Biochemist: This site on the Erwiniaceae antibiotic biosynthesis monooxygenase mixes greasy side chains, charged groups and exposed backbone. How can a nanobody cover the first without leaving the others short of partners?

The target is: MSDKSIMVVATFAAATGKGNELYDVLNRCVAPSRLEEGNVHYDLYRSVENSDLFLFHETWKSADAIELHESQPHFQALLAGVKDLLAAPPVITKM

The starting binder is: QVQLQESGGGLVQAGGSLRLSCAASGNTYGLYLMGWYRQAPGKEREFVAAILGEDRTFYADSVKGRFTISRDNAKNTVYLQMNSLKPEDTAVYYCASRFGSYWGQGTQVTVSS

The predicted pose of the binder on its target:
Amino acid sequence: MSDKSIMVVATFAAATGKGNELYDVLNRCVAPSRLEEGNVHYDLYRSVENSDLFLFHETWKSADAIELHESQPHFQALLAGVKDLLAAPPVITKM
Amino acid sequence: QVQLQESGGGLVQAGGSLRLSCAASGNTYGLYLMGWYRQAPGKEREFVAAILGEDRTFYADSVKGRFTISRDNAKNTVYLQMNSLKPEDTAVYYCASRFGSYWGQGTQVTVSS
């Protein structure tokens, strides 16, 4: 089959003073995402040098797995929760 | 794959308005984050505006107050309403999904003085 795993890197930058709130919103998405059948891994990182910067490093089994992930309640909660916490739009790269 | 098609560009006098459209088709995952970028000749592509989810918007400082990004989820379409256009807004405007994961082919906007 032509489907192969897809790596995703997504960076989030908190508005000034919102770093811990952003952490809480992002972190709530981790465990439910790891339970999805299509997830290989779903890891959240926070920058040591700038605690307002966060990165997700994720691998999914297929494009369909990513589509299903984006329909999940935990993903929708992440989108709603970050709404007023961000200094800039997230940067998302698929590889 | 997502396919993005921009439209609505053209020639307009300074102070005028244009509305750009970006229609998405094909595999439509990742549309939760859509944006507009522009590139003038000899310059690097620059961020213009983005919409995250239903209504969280972001704008470059150079367009704040003049441009408005919006979306129509029923049509999988994102819009850029450009008001009070200036000659320095002249560029090819690109629609992008997930900040460069998928790009349209661009639409030319030319603002004459």

Structural biologist: All the structures and outcomes here are computed, not measured. Numbering is sequential along each chain, not by an antibody scheme. Substituted residues are always the binder's, and the residues they touch are the target's.

Biochemist: Start with Y29->F/Y32->N/R56->G. Y29 touches A63, I66 and E67; Y32 meets E70, F75, L79 and I92; R56 hydrogen-bonds to the K83 and L86 backbone. Is affinity gained or lost?

Structural biologist: Predicted affinity falls sharply, and no reliable pose emerges. Losing Y32's ring or R56's bonds could explain it, but the effects are inseparable.

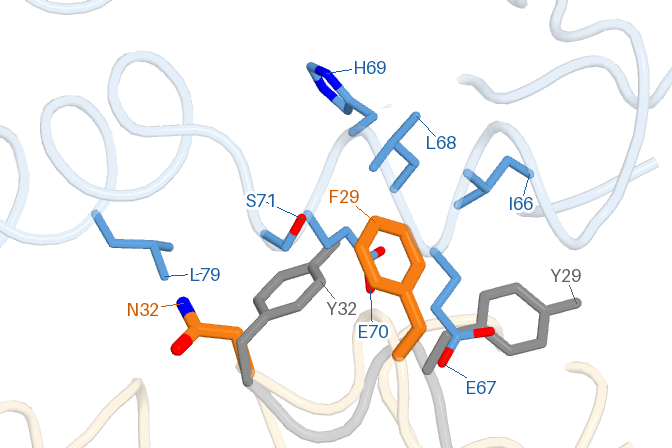
Y29->F/Y32->N on the earlier pose near target E67, E70 and L79, with old side chains gray, new ones orange and target residues blue. The close-ups each come from a single predicted structure, whose polar contacts are dashed; the description keeps to bonds found in a majority of the models.

Biochemist: R56->L/F99->I replaces that arginine and a ring resting on target P89. The effect on binding?

Structural biologist: It is predicted to suffer badly, with no dependable placement. Leucine's side chain cannot make arginine's hydrogen bonds, though either substitution may be responsible.

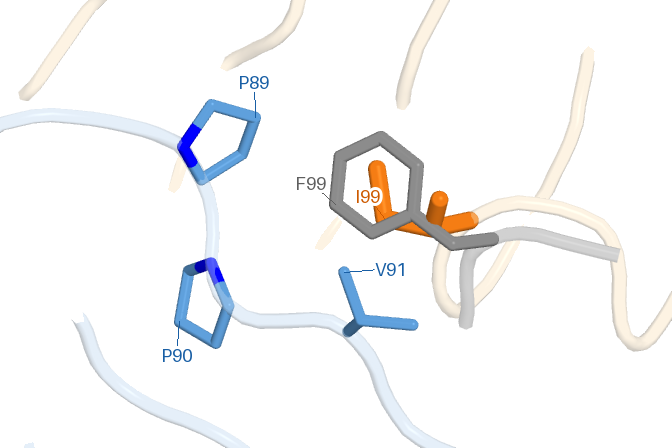
F99->I beside target P89, P90 and V91.

Biochemist: N27 only grazes target E67. Is binding impaired by N27->S?

Structural biologist: Yes, in the prediction. S27 has no lasting contact, and binder R98 leaves target I92, so the cost may be indirect.

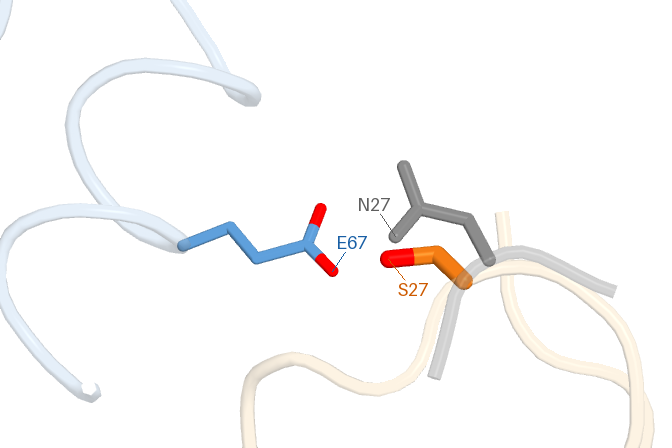
N27->S beside target E67.

Biochemist: Y29->A/F58->A/R98->W changes Y29, by target I66; F58, on L86, A88 and P89; and R98, on I92. Does this candidate attach better?

Structural biologist: No, less well, as modelled. The binder shifts: W98 meets F75, L78 and L79, A29 meets L79, and A58 hardly reaches P89. Binder Y32 leaves E70, F75 and L79, which may outweigh the new contacts.

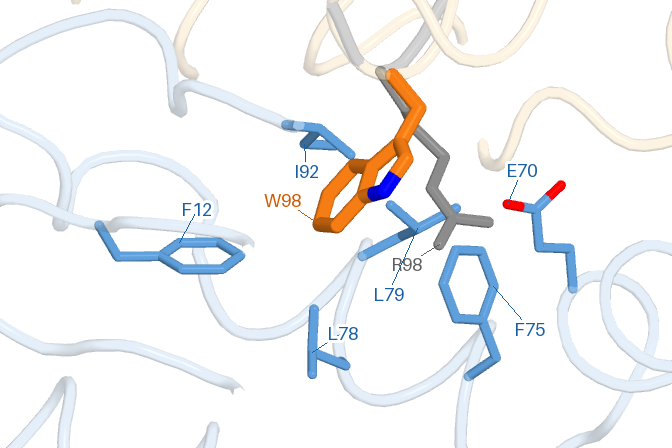
R98->W near target F75, L78 and L79, with the old binder laid onto the new pose.

Biochemist: Does F58->Q alone, replacing the ring on target L86, A88 and P89, gain or lose affinity?

Structural biologist: It loses much of its predicted affinity and has no credible pose. That nonpolar loop probably suits a ring better than an amide.

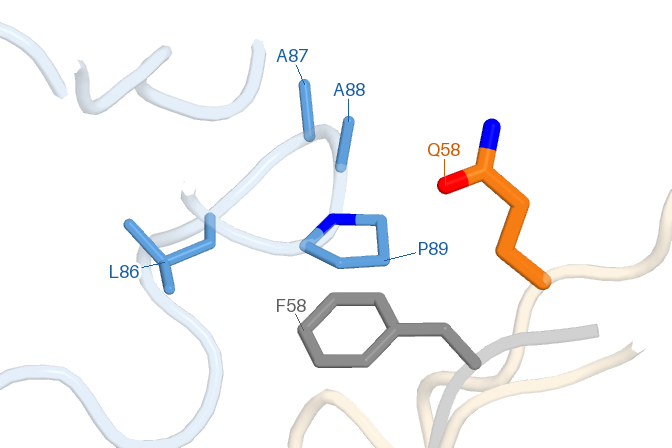
F58->Q beside target L86, A88 and P89.

Biochemist: Y29->G/R56->Q/S101->D alters Y29's helix contact, R56's backbone bonds and S101's bond to the target's I92 backbone. What happens to binding?

Structural biologist: Modelled binding weakens. Q56 touches K83 without those bonds, G29 and D101 merely brush the target, and binder Y102 loses its bond to K94. The missing hydrogen bonds plausibly contribute.

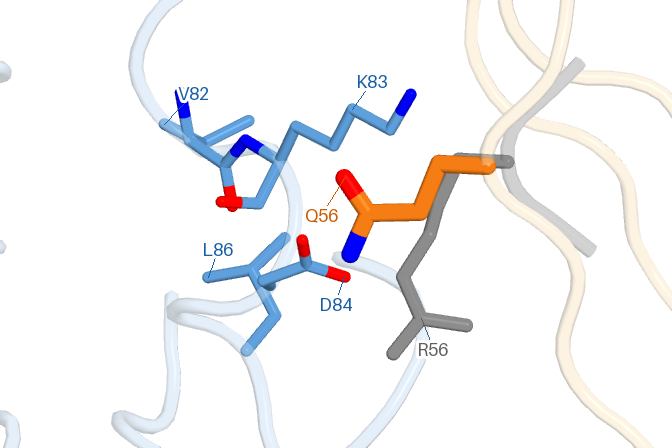
R56->Q beside target K83 and L86.

Biochemist: G53 makes no consistent contact. Does G53->L impair binding?

Structural biologist: Not at all; predicted binding is enhanced, making this the incumbent, the best design so far and the base for further substitutions. L53 lies against L79 and K83, probably covering exposed hydrocarbon. Binder Y32 gains a hydrogen bond to E70, while binder L52 leaves P90.

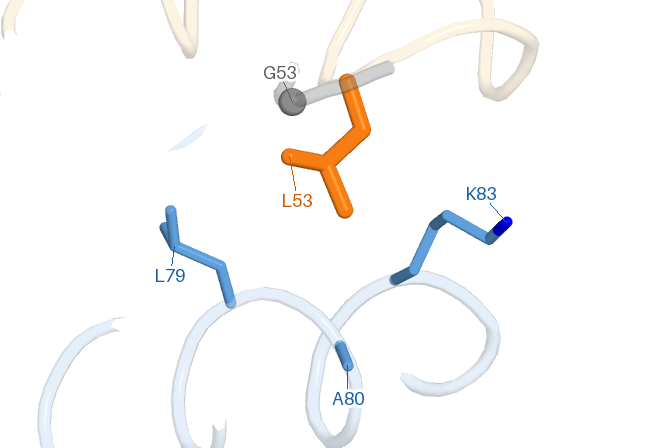
G53->L beside target L79, A80 and K83.

Biochemist: F99 now rests on target V91. After F99->N, does the binder attach better?

Structural biologist: No, it is expected to attach far less well, and its placement is uncertain. Lost nonpolar contact may be costly in this background.

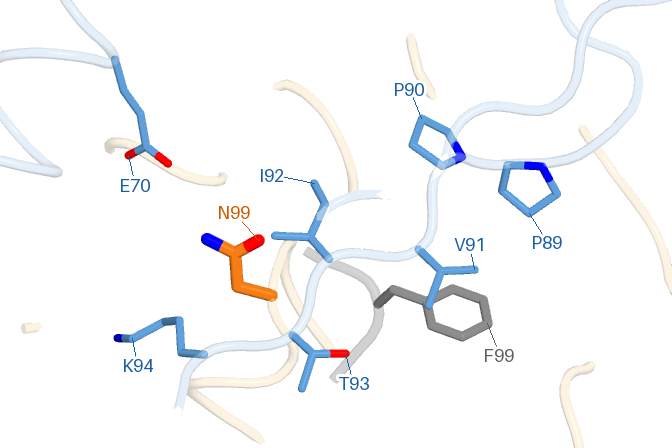
F99->N on the earlier pose, near target P90, V91 and I92.

Biochemist: D55->S/R98->K changes residues salt-bridged to target K83 and E70, respectively. Is affinity gained or lost?

Structural biologist: Predicted affinity rises, and both substitutions join the incumbent. S55 gives up its bridge; K98 keeps the one to E70 and touches I92, though still near the positive K94. Lysine may fit better, but neither change is isolated.

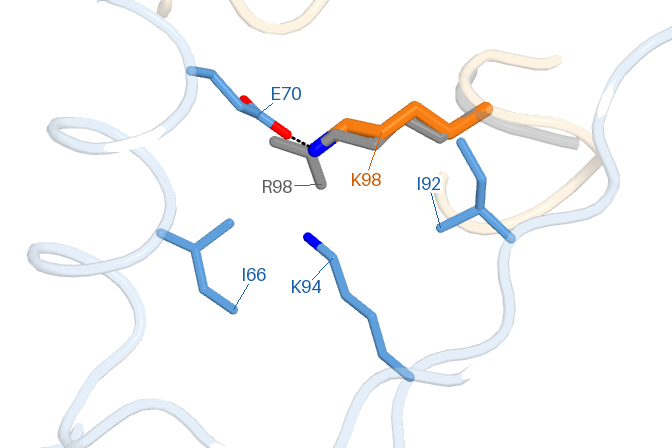
R98->K beside target E70, I92 and K94.

Biochemist: Y29 now touches target E70 and S71, L53 touches L79, and S55 skims K83. What does Y29->S/L53->W/S55->Q do to binding?

Structural biologist: It severely impairs computed binding, leaving no trustworthy pose. Tryptophan may be too bulky, or the tyrosine may be missed.

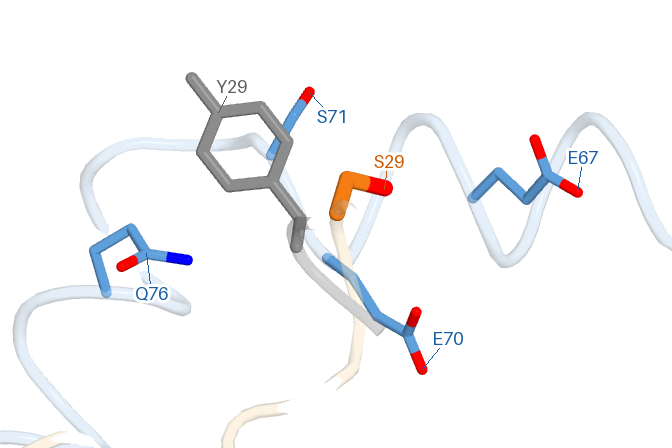
Y29->S on the earlier pose, near target E70 and S71.

Biochemist: Y32 sits against target E70, F75, L79 and I92. Is binding impaired by Y32->D?

Structural biologist: Yes, heavily, in a prediction that settles on no pose. Aspartate probably both sacrifices hydrophobic contact and repels E70.

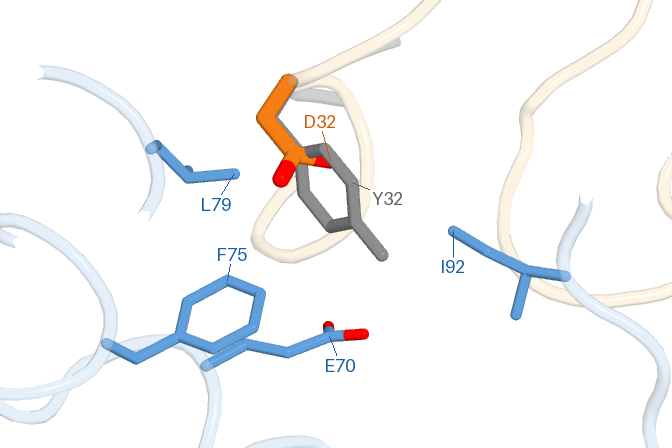
Y32->D on the earlier pose, near target E70, F75, L79 and I92.

Biochemist: L52 touches target K83, and K98 meets E70 and I92. Does L52->F/K98->R attach better?

Structural biologist: No, less well, by the prediction. Yet F52 reaches L79, V82, K83, L86 and P90, and R98 keeps lysine's partners. The contacts don't explain the loss.

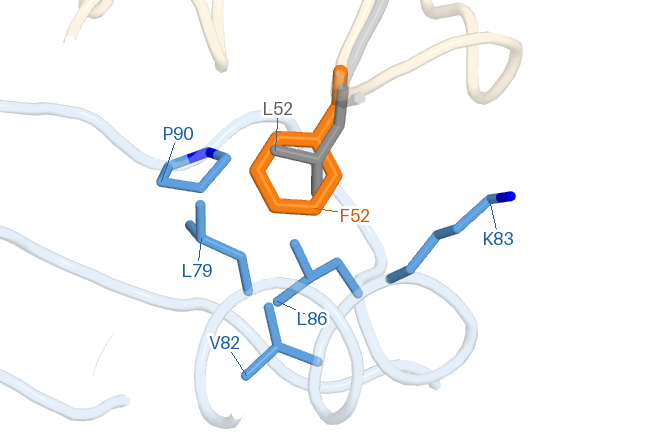
L52->F beside target L79, V82, K83, L86 and P90.

Biochemist: N27 lies on target E67, Y29 on E70 and S71, and L33 on P90. Does N27->T/Y29->N/L33->M gain or lose affinity?

Structural biologist: It loses modelled affinity. M33 spans P89 and P90, but T27 and N29 disengage, and binder Y32 and K98 leave I92. Those losses may outweigh methionine's reach.

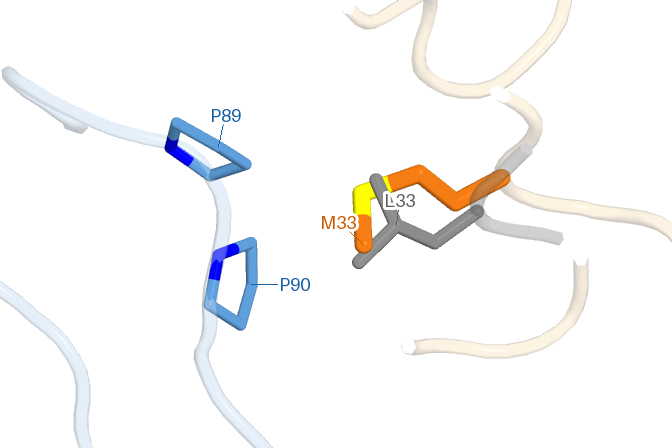
L33->M beside target P89 and P90.

Biochemist: L53 leans on target L79. How does L53->I affect binding?

Structural biologist: Predicted binding drops steeply, with no convincing pose. The two are similarly greasy, so shape probably matters: isoleucine branches nearer the backbone and may strain the loop.

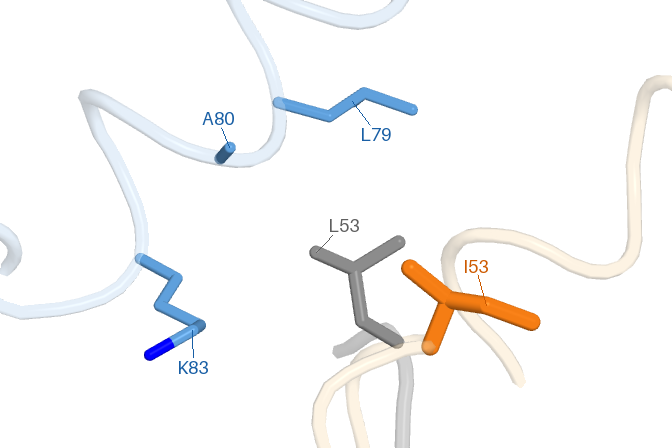
L53->I on the earlier pose, near target L79, A80 and K83.

Biochemist: L52 touches target K83, S55 grazes it, and F99 covers P89 and V91. Is binding impaired by L52->F/S55->D/F99->N?

Structural biologist: No, it is predicted to improve, and this candidate becomes the incumbent. F52 spreads across L79, V82, K83, L86 and P90, and D55 restores the K83 salt bridge. N99 touches V91 and hydrogen-bonds to the P90 and I92 backbone. F52 and N99 each appeared in losing candidates, so their value seems to depend on their neighbours; no single substitution earns the credit.

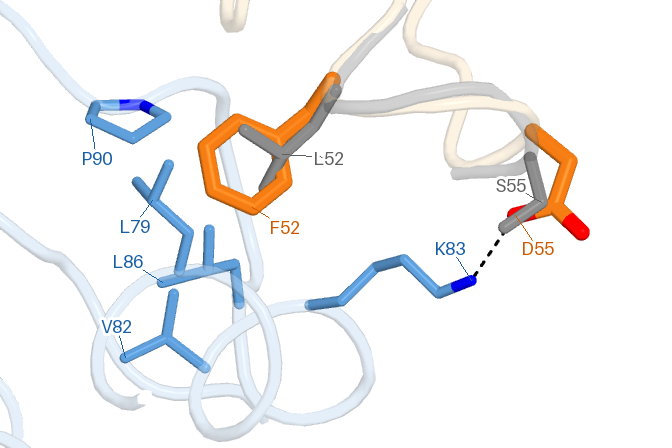
L52->F/S55->D beside target L79, V82, K83, L86 and P90.

Biochemist: F58 rests on target A88 and P89. Does the binder attach better after F58->L?

Structural biologist: No, far less well, as computed. The pose moves, L58 lands on target R28 and P32, and binder L33, A50 and F52 lose contacts. The flat ring may hold the binder in register.

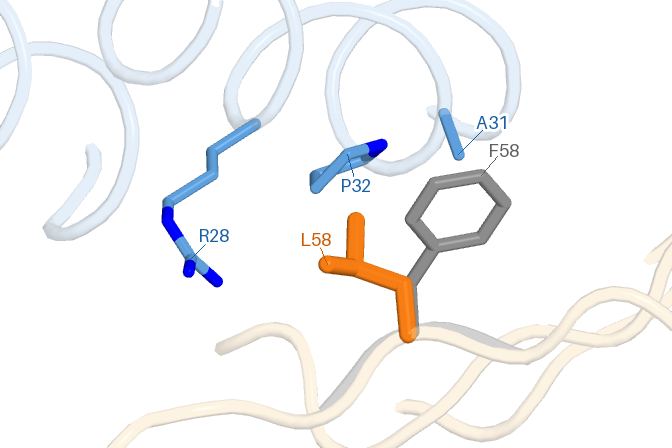
F58->L near target R28 and P32, with the old binder laid onto the new pose.

Biochemist: Y32->L/F58->A replaces the ring by target F75 and L79 and the one on A88 and P89. Is affinity gained or lost?

Structural biologist: A large loss is predicted, without a reliable pose. Smaller side chains probably cannot cover those patches.

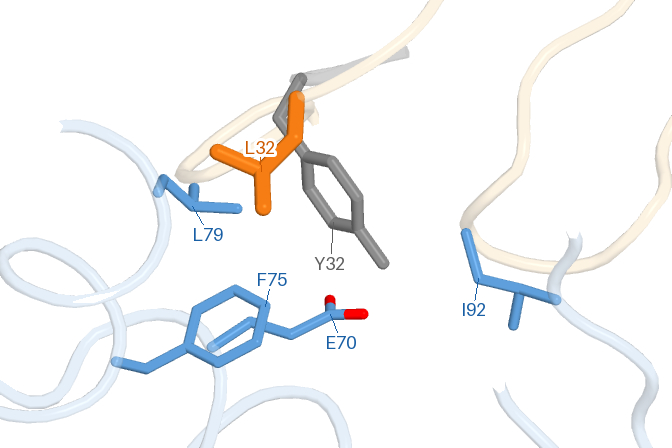
Y32->L on the earlier pose, near target E70, F75, L79 and I92.

Biochemist: G30 just brushes target E70. What does G30->S do to binding?

Structural biologist: Essentially nothing, in the prediction, so the incumbent stays. S30 hydrogen-bonds to E70 and binder Y29 reaches Q76, but the new bond may only replace one with water.

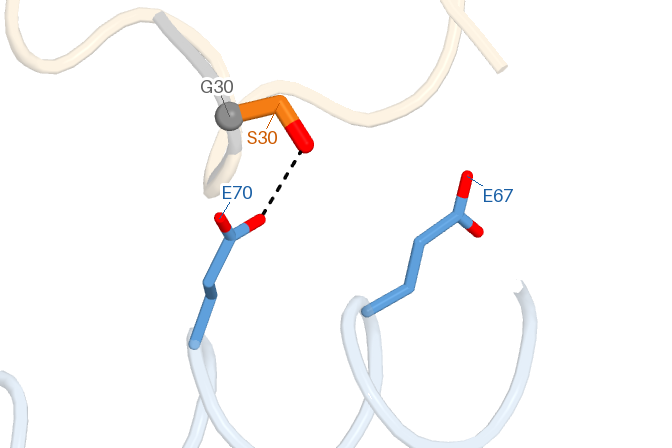
G30->S beside target E67 and E70.

Biochemist: Which design comes out best?

Structural biologist: The one carrying L52->F/G53->L/R98->K/F99->N, with position 55 back at aspartate. It is predicted to bind far better than the start.

Its sequence is: QVQLQESGGGLVQAGGSLRLSCAASGNTYGLYLMGWYRQAPGKEREFVAAIFLEDRTFYADSVKGRFTISRDNAKNTVYLQMNSLKPEDTAVYYCASKNGSYWGQGTQVTVSS

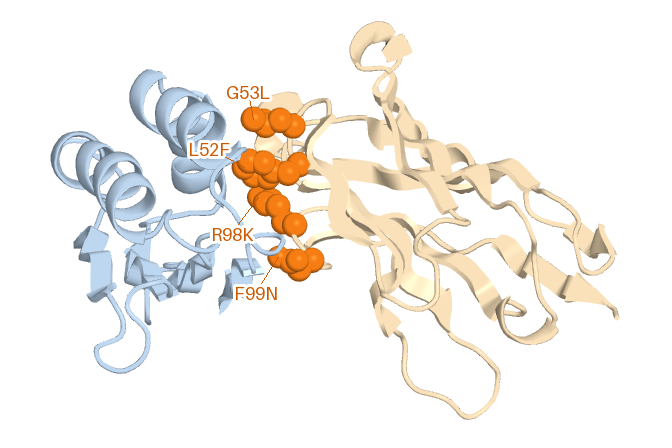
The final complex, with the target pale blue, the binder pale orange and side chains that differ from the start as orange spheres.

Biochemist: What does this target want from a binder?

Structural biologist: The predictions favor aromatic rings at binder positions 32 and 58: tyrosine against target F75, L79 and I92, and phenylalanine on A88 and P89. They also favor leucine at 53, against target L79 and K83, the only gain traced to a single substitution.

Around these, the favored design pairs the target's polar groups. Binder R56 and N99 bond to exposed backbone, while D55 and K98 bridge to target K83 and E70. The broad nonpolar contact of binder F52 and the amide of N99 are supported only together, alongside D55.

The predictions argue against smaller side chains at 32 or 58 and isoleucine at 53, even where the replacement stays hydrophobic. They also favor keeping binder N27, Y29 and R56, although the last two change only in combinations. Extra contacts alone are no guarantee of better predicted binding.